Designing a nanobody against a hemerythrin-like domain

A phenylalanine is the most distinctive residue of this site, an aromatic ring on a helical surface it shares with an asparagine, a histidine and several lysines. The target is a hemerythrin-like domain-containing protein from the Bacteroidota/Chlorobiota group, possibly just one domain of it. Every structure and binding outcome here is computed, not measured.

Target sequence: MNNKIKMEEKKVLIRWNSTYELGIKEVDEQHMKLVDIINDFYNAFATAQAHEKIGGIIGELVNYTVFHFTAEEEIFSNSNYPDTDEHKKTHKQFVDELKRYHQEVKDGNMTTTYDLMTFLRDWLLKHIMGTDRTYLPYVNA

Starting nanobody: QVQLVESGGGLVQVGGSLRLSCVVSGSKQIIFGMGWYRQAPGKRREMVADITAIGIIDYAGSVKGRFTISRDNAKKTSYLQMNNVKPEDTGVYYCRLQIPRDYWGQGTQVTVSS

Computed backbone of the complex, before any changes:
Amino acid sequence: MNNKIKMEEKKVLIRWNSTYELGIKEVDEQHMKLVDIINDFYNAFATAQAHEKIGGIIGELVNYTVFHFTAEEEIFSNSNYPDTDEHKKTHKQFVDELKRYHQEVKDGNMTTTYDLMTFLRDWLLKHIMGTDRTYLPYVNA
Amino acid sequence: QVQLVESGGGLVQVGGSLRLSCVVSGSKQIIFGMGWYRQAPGKRREMVADITAIGIIDYAGSVKGRFTISRDNAKKTSYLQMNNVKPEDTGVYYCRLQIPRDYWGQGTQVTVSS
Repeated sequence: MNNKIKMEEKKVLIRWNSTYELGIKEVDEQHMKLVDIINDFYNAFATAQAHEKIGGIIGELVNYTVFHFTAEEEIFSNSNYPDTDEHKKTHKQFVDELKRYHQEVKDGNMTTTYDLMTFLRDWLLKHIMGTDRTYLPYVNA
Repeated sequence: QVQLVESGGGLVQVGGSLRLSCVVSGSKQIIFGMGWYRQAPGKRREMVADITAIGIIDYAGSVKGRFTISRDNAKKTSYLQMNNVKPEDTGVYYCRLQIPRDYWGQGTQVTVSS
């Protein structure tokens, strides 16, 4: 086993790209932070860290996700964004899935941990590159 | 800016109960994850209890069944109910908030006496 190579090599699931920026500083910073936490989770899994450490990172992800969605939903309520209710539903659905996954990872289910990484990457990129862009025309400068 | 203030510590007899409180000020978030940690003299700080923003709770094995973490989001307060305390529960208890970055309180002393 060569833990030095695994511990020193940074594993990334999502590489931040400037095309992900929406142009709203607070939201862009929060999206970057979410990507960082997801990459920390991926790196911990890819380097075979203990499941308790992985569970802690997922807990951090849960906390930051709720914070971020609260900030976005405040933006929606201060605007004429017509898909506010539908967008909030996607946030709730993501949080519900994250809660289910978090509990399973706390219980040591590592097969589910891999499924969670795929879900996080796919969902977050669709959120950043698609769903979040739909409210941009309605946000006041 | 963000400040965490613990209270409720003190002297408690073995088998007794004590309730710790942690009030968060300077935070705009109404839902957040909170944790309680403790440090006994000469030992490392250890997690005691944690509650995530969506209500998932975790306890250290040594306190499971005896301690209960809860929160009141309207008051921005976390509670640690300590029941059936043991001498090994003696230490300084700290609350922790992770959002937007790690914040810690100054700690409150709990001393369990026979």

Numbering runs sequentially along each chain, with no antibody scheme. At the start, the binder's CDR1 reaches target Phe67 through Gln29. In CDR2, Ala53 makes a backbone hydrogen bond to target Asn63, while residues 54 to 58 lie along target Val62, Lys99, His102 and Lys106. In CDR3, Gln98 also bonds to Asn63, and Ile99 rests against target Asn63, Tyr64 and Phe67. Each candidate carries mutations in the binder and is compared with the baseline, the best design so far.

We begin with G33S, and predicted affinity drops sharply. Gly33 in CDR1 only grazes target Asn63, yet with serine there no reliable complex is modelled. There may be no room for a side chain, or the loop may need glycine's flexibility.

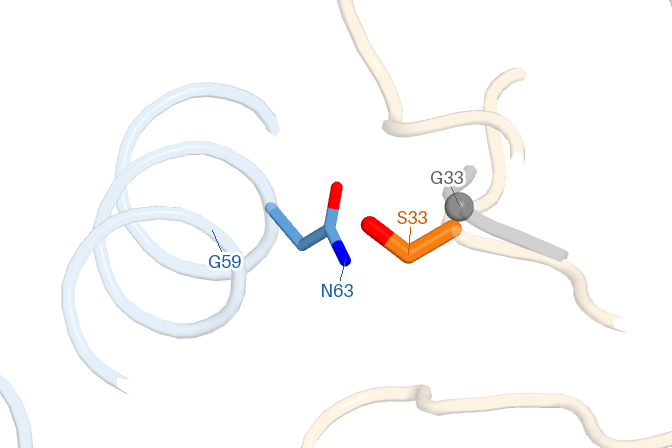
G33S laid onto the earlier pose near target Gly59 and Asn63, with the old side chain gray, the new one orange and target residues blue. Only one of the repeated predictions is pictured each time, with dashes for its possible hydrogen bonds; some don't hold up in repeat predictions, and the text doesn't count them.

G33Y+T52K+I54L leaves the nanobody a much weaker predicted binder, with no dependable pose. Two large side chains replace Gly33 and Thr52, both close to target Asn63, and leucine reshapes the contact with target Val62 and Lys99. Losing the glycine could be enough, but the effects cannot be separated.

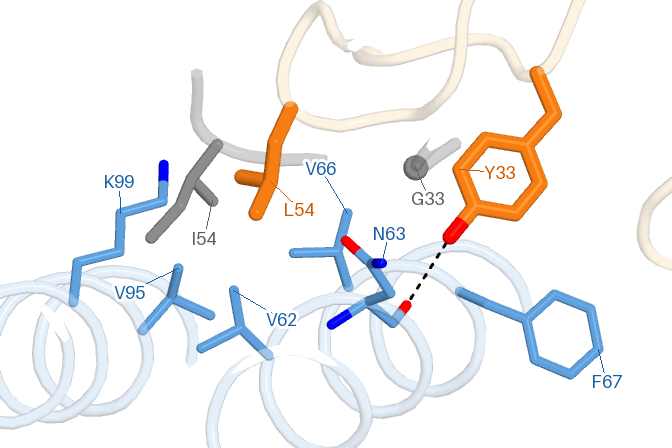
I54L and G33Y with target Val62, Asn63, Val66, Phe67, Val95 and Lys99.

As far as predicted binding goes, I54V is beneficial. Valine keeps isoleucine's packing against target Val62 and Lys99 and adds a backbone hydrogen bond to Lys99. Being one carbon smaller, it probably lets CDR2 settle closer. This candidate becomes the baseline.

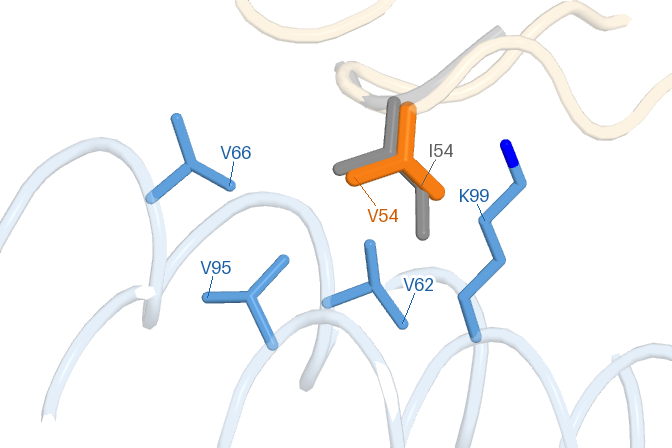
I54V with target Val62, Val66, Val95 and Lys99.

With I30V+D58L+I99T, computed affinity falls steeply and the pose becomes uncertain. Ile30 has no steady contact to lose, but Asp58 forms a salt bridge with target Lys106 in the baseline, and Ile99 covers target Asn63, Tyr64 and Phe67. Removing the charge or shrinking the nonpolar cover could each be costly.

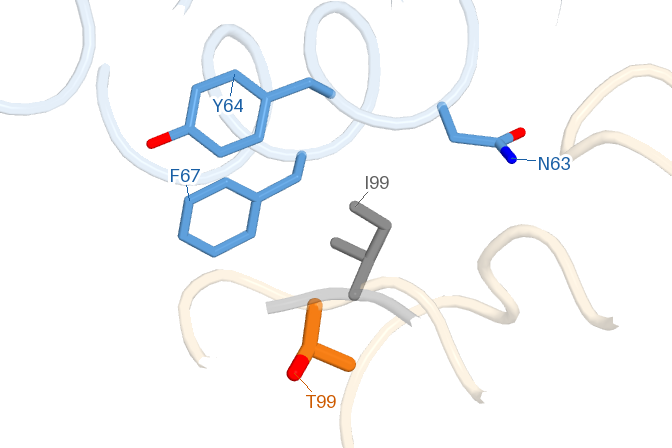
I99T with target Asn63, Tyr64 and Phe67.

I56E makes a far weaker binder in the model, with no trustworthy pose. Ile56 lies against target Lys99, His102 and Lys106. Glutamate might seem a good partner for lysines, but their long hydrocarbon stems also offer a nonpolar surface, and that is probably what this position uses.

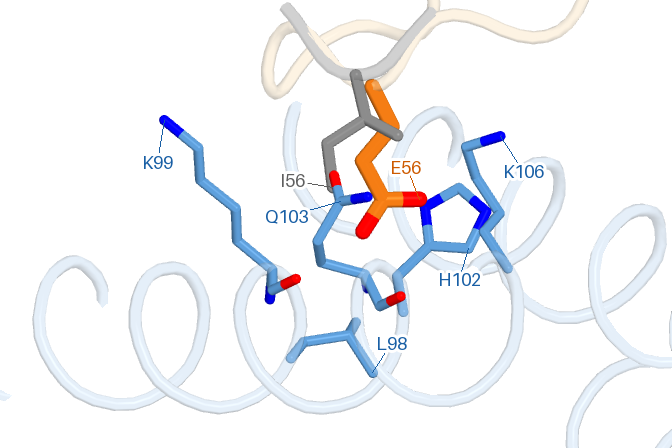
I56E laid onto the earlier pose among target Leu98, Lys99, His102, Gln103 and Lys106.

G33S, now on the Val54 baseline, is strongly detrimental to predicted binding. Again a glycine that just brushes target Asn63 is replaced and no reliable complex emerges, so the gain in CDR2 does not buy tolerance here.

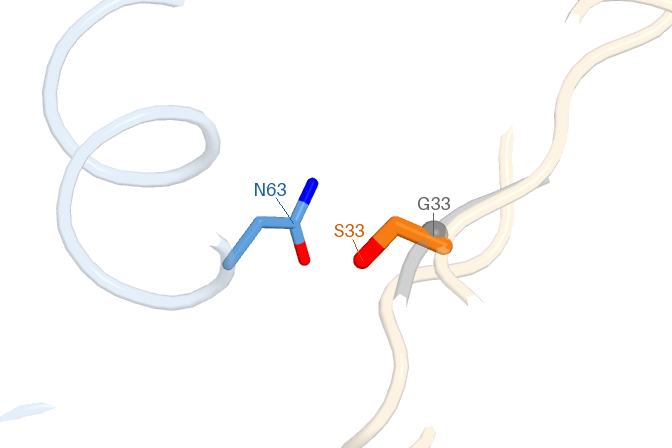
G33S laid onto the earlier pose beside target Asn63.

For G33R+D58S+I99S, expected affinity is far down, and no convincing pose is found. The candidate gives up the glycine, the salt bridge to target Lys106 and the isoleucine on the target's aromatic rings. Any of these might explain the loss.

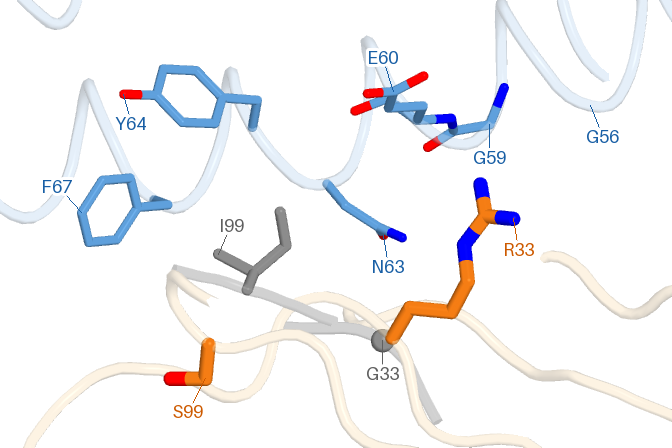
I99S and G33R laid onto the earlier pose near target Glu60, Asn63, Tyr64 and Phe67.

F32Y+I56V+P100N leaves predicted binding about as good as before. Tyr32 drops phenylalanine's contacts with target Val66 and Phe67, and Val56 keeps target His102 and Lys106 but loses Lys99. Asn100 retains proline's contact with target Phe67 and adds Tyr64, while binder Ile99 leaves Asn63 and Tyr64. These shifts may offset each other, and the baseline stands.

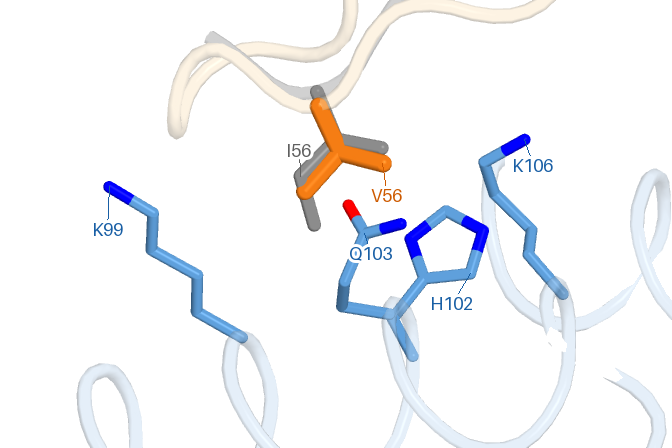
I56V with target Lys99, His102, Gln103 and Lys106.

For modelled binding, T52I+V54W+I56Y is highly detrimental. Ile52 presses on target Gly59, Val62 and Asn63, and binder Arg96 gains a salt bridge to target Glu60. However, Trp54 reaches target His102 while losing the backbone bond to Lys99, Tyr56 holds only His102, and binder Ile99 leaves Asn63. The added bulk probably props CDR2 away from the helices.

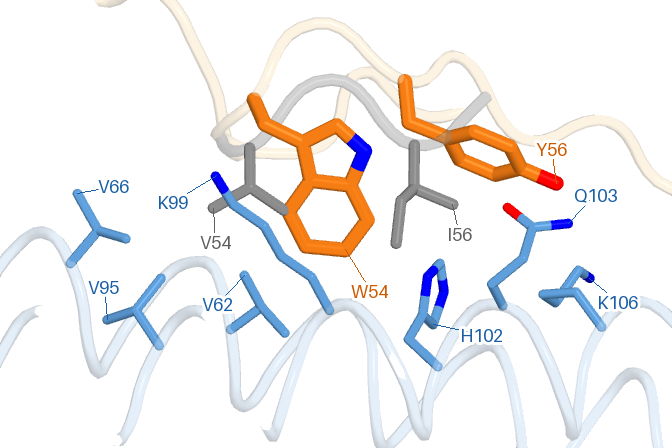
V54W and I56Y with target Val62, Val66, Val95, Lys99, His102 and Lys106.

P100M sends predicted affinity sharply down, leaving no credible pose. Pro100 sits against target Phe67. Asparagine was tolerated here alongside other mutations, so proline itself seems dispensable, and methionine may simply be too long.

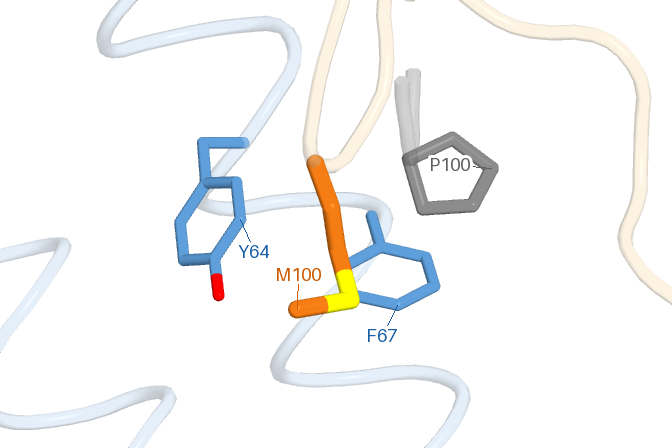
P100M with target Tyr64 and Phe67.

F32P yields a weaker predicted binder. Phe32 lies against target Val66 and Phe67, whereas proline merely skims Asn63. Tyrosine also gave up those contacts in a candidate that held level, so proline's constraint on the CDR1 backbone may contribute.

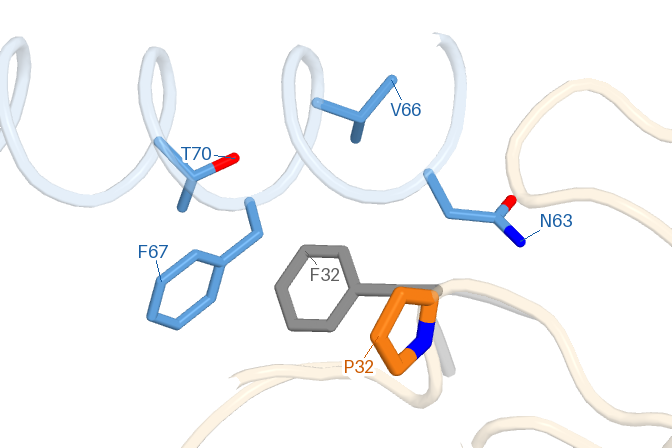
F32P with target Asn63, Val66, Phe67 and Thr70.

In terms of computed binding, I30K+I31R+P100N is beneficial. Position 30 still has no steady contact, but Arg31 meets target Val66, which Ile31 did not, and Asn100 stays on target Phe67. Binder Phe32 leaves Val66 and Phe67, and Ile99 leaves Asn63. CDR1 appears to rearrange, though no single mutation can take the credit. All three enter the baseline.

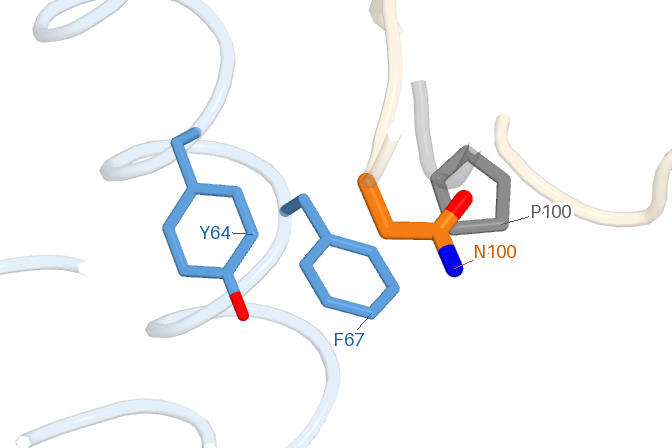
P100N with target Tyr64 and Phe67.

With F32Y alone, predicted affinity is essentially flat. Either ring now only grazes target Asn63, so the hydroxyl seems to have little to do. Binder Asn100 picks up target Tyr64, but the baseline is unchanged.

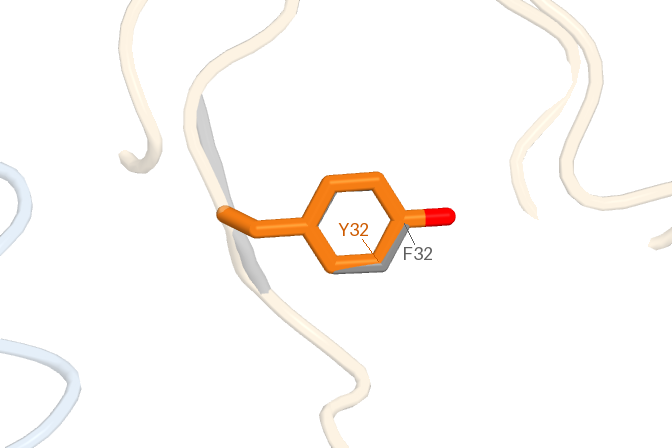
F32Y, with no target residue close enough to be drawn.

Q29Y+V54D+Q98K leaves a much weaker binder by prediction. Tyr29 firms up contact with target Phe67 and Thr70, and Asp54 keeps valine's contacts while hydrogen bonding to target His102. Binder Lys28 gains a salt bridge to target Glu74, and Thr52 settles on His102. But Lys98 loses glutamine's bond to target Asn63 and its contact with Glu60, and binder Ile99 leaves Phe67. Those losses, or the cost of burying aspartate beside target Val62, may outweigh the gains.

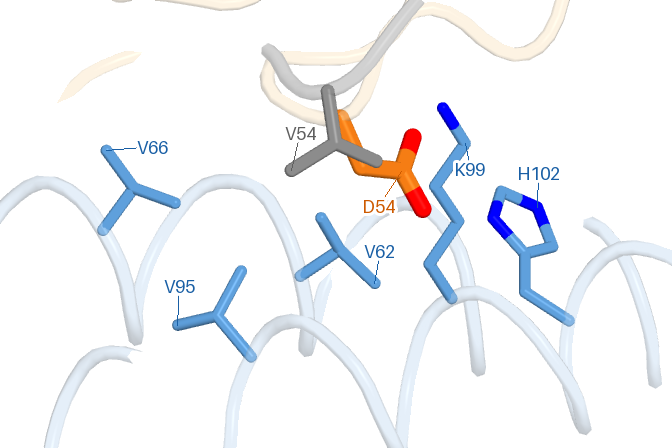
V54D with target Val62, Val66, Val95, Lys99 and His102.

As far as expected binding goes, F32Y+G55D+D58R is beneficial. Tyr32 still just brushes target Asn63, and position 55 remains without steady contact. Asp58 by now only rests against target Lys106, and the longer arginine instead hydrogen bonds to the backbone of target Glu52. Binder Ala53 loses its packing on Asn63, and Ile56 leaves Lys106. Since F32Y alone was neutral, the gain probably comes from the other two, with Arg58 offering the visible explanation. All three are carried forward.

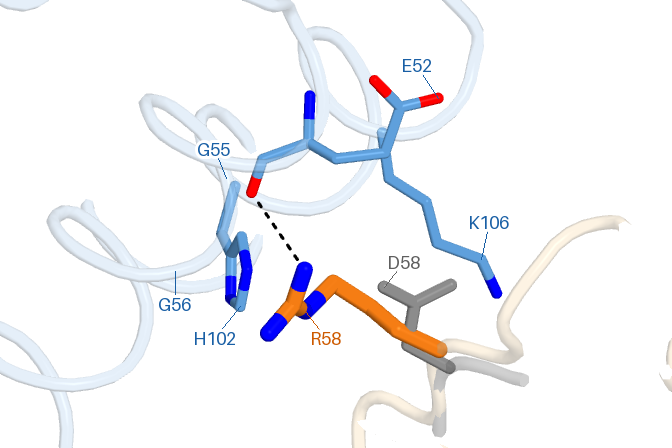
D58R with target Glu52, Gly55, Gly56, His102 and Lys106.

With V54W+I57Y+R58Y, modelled affinity falls a long way. Trp54 spreads onto target Val66 and Val95 but again loses the backbone bond to Lys99. Tyr57 keeps the backbone bond to target Lys106, and Tyr58 trades target Glu52 for bonds to His102 and the Gly55 backbone. Binder Gln98 packs closer to target Asn63, while Arg31 leaves Val66 and Ile56 leaves Gln103. Tryptophan may again be too bulky, though it is never tested alone.

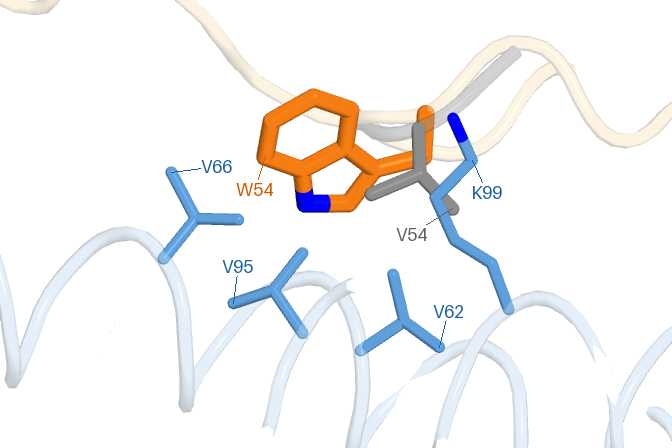
V54W with target Val62, Val66, Val95 and Lys99.

The best design overall carries I30K+I31R+F32Y+I54V+G55D+D58R+P100N. It is predicted to bind far better than the start, with a confidently modelled interface.

Final sequence: QVQLVESGGGLVQVGGSLRLSCVVSGSKQKRYGMGWYRQAPGKRREMVADITAVDIIRYAGSVKGRFTISRDNAKKTSYLQMNNVKPEDTGVYYCRLQINRDYWGQGTQVTVSS

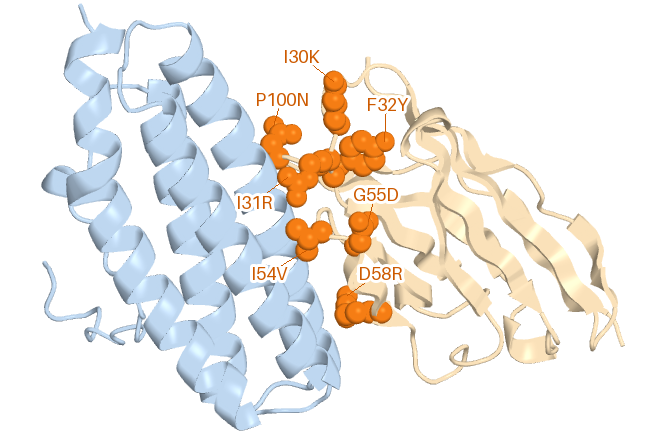
The final complex, with the target pale blue, the binder pale orange and side chains that differ from the start as orange spheres.

The predictions favor a binder that fits closely against these helices. Target Phe67 is covered by binder Gln29, Ile99 and Asn100, and target Val66 by Arg31 and Ala53. Target Asn63 takes hydrogen bonds from binder Gln98 and the Ala53 backbone. In CDR2, the preference is for a small branched side chain at 54, against target Val62 and Lys99, and a nonpolar one at 56, against target Lys99, His102 and Gln103. Backbone bonds from binder 54 and 57 hold the target's Lys99 and Lys106, and arginine at 58 reaches the backbone of target Glu52.

The clearest things to avoid in the binder are replacing Gly33, or placing glutamate at 56, methionine at 100 or proline at 32. Large aromatics in CDR2, aspartate at 54, lysine at 98 and small polar residues at 99 also look unfavorable, though only from combined mutations. Across these models, extra contacts tend not to help when they come at the expense of the existing hydrogen bonds.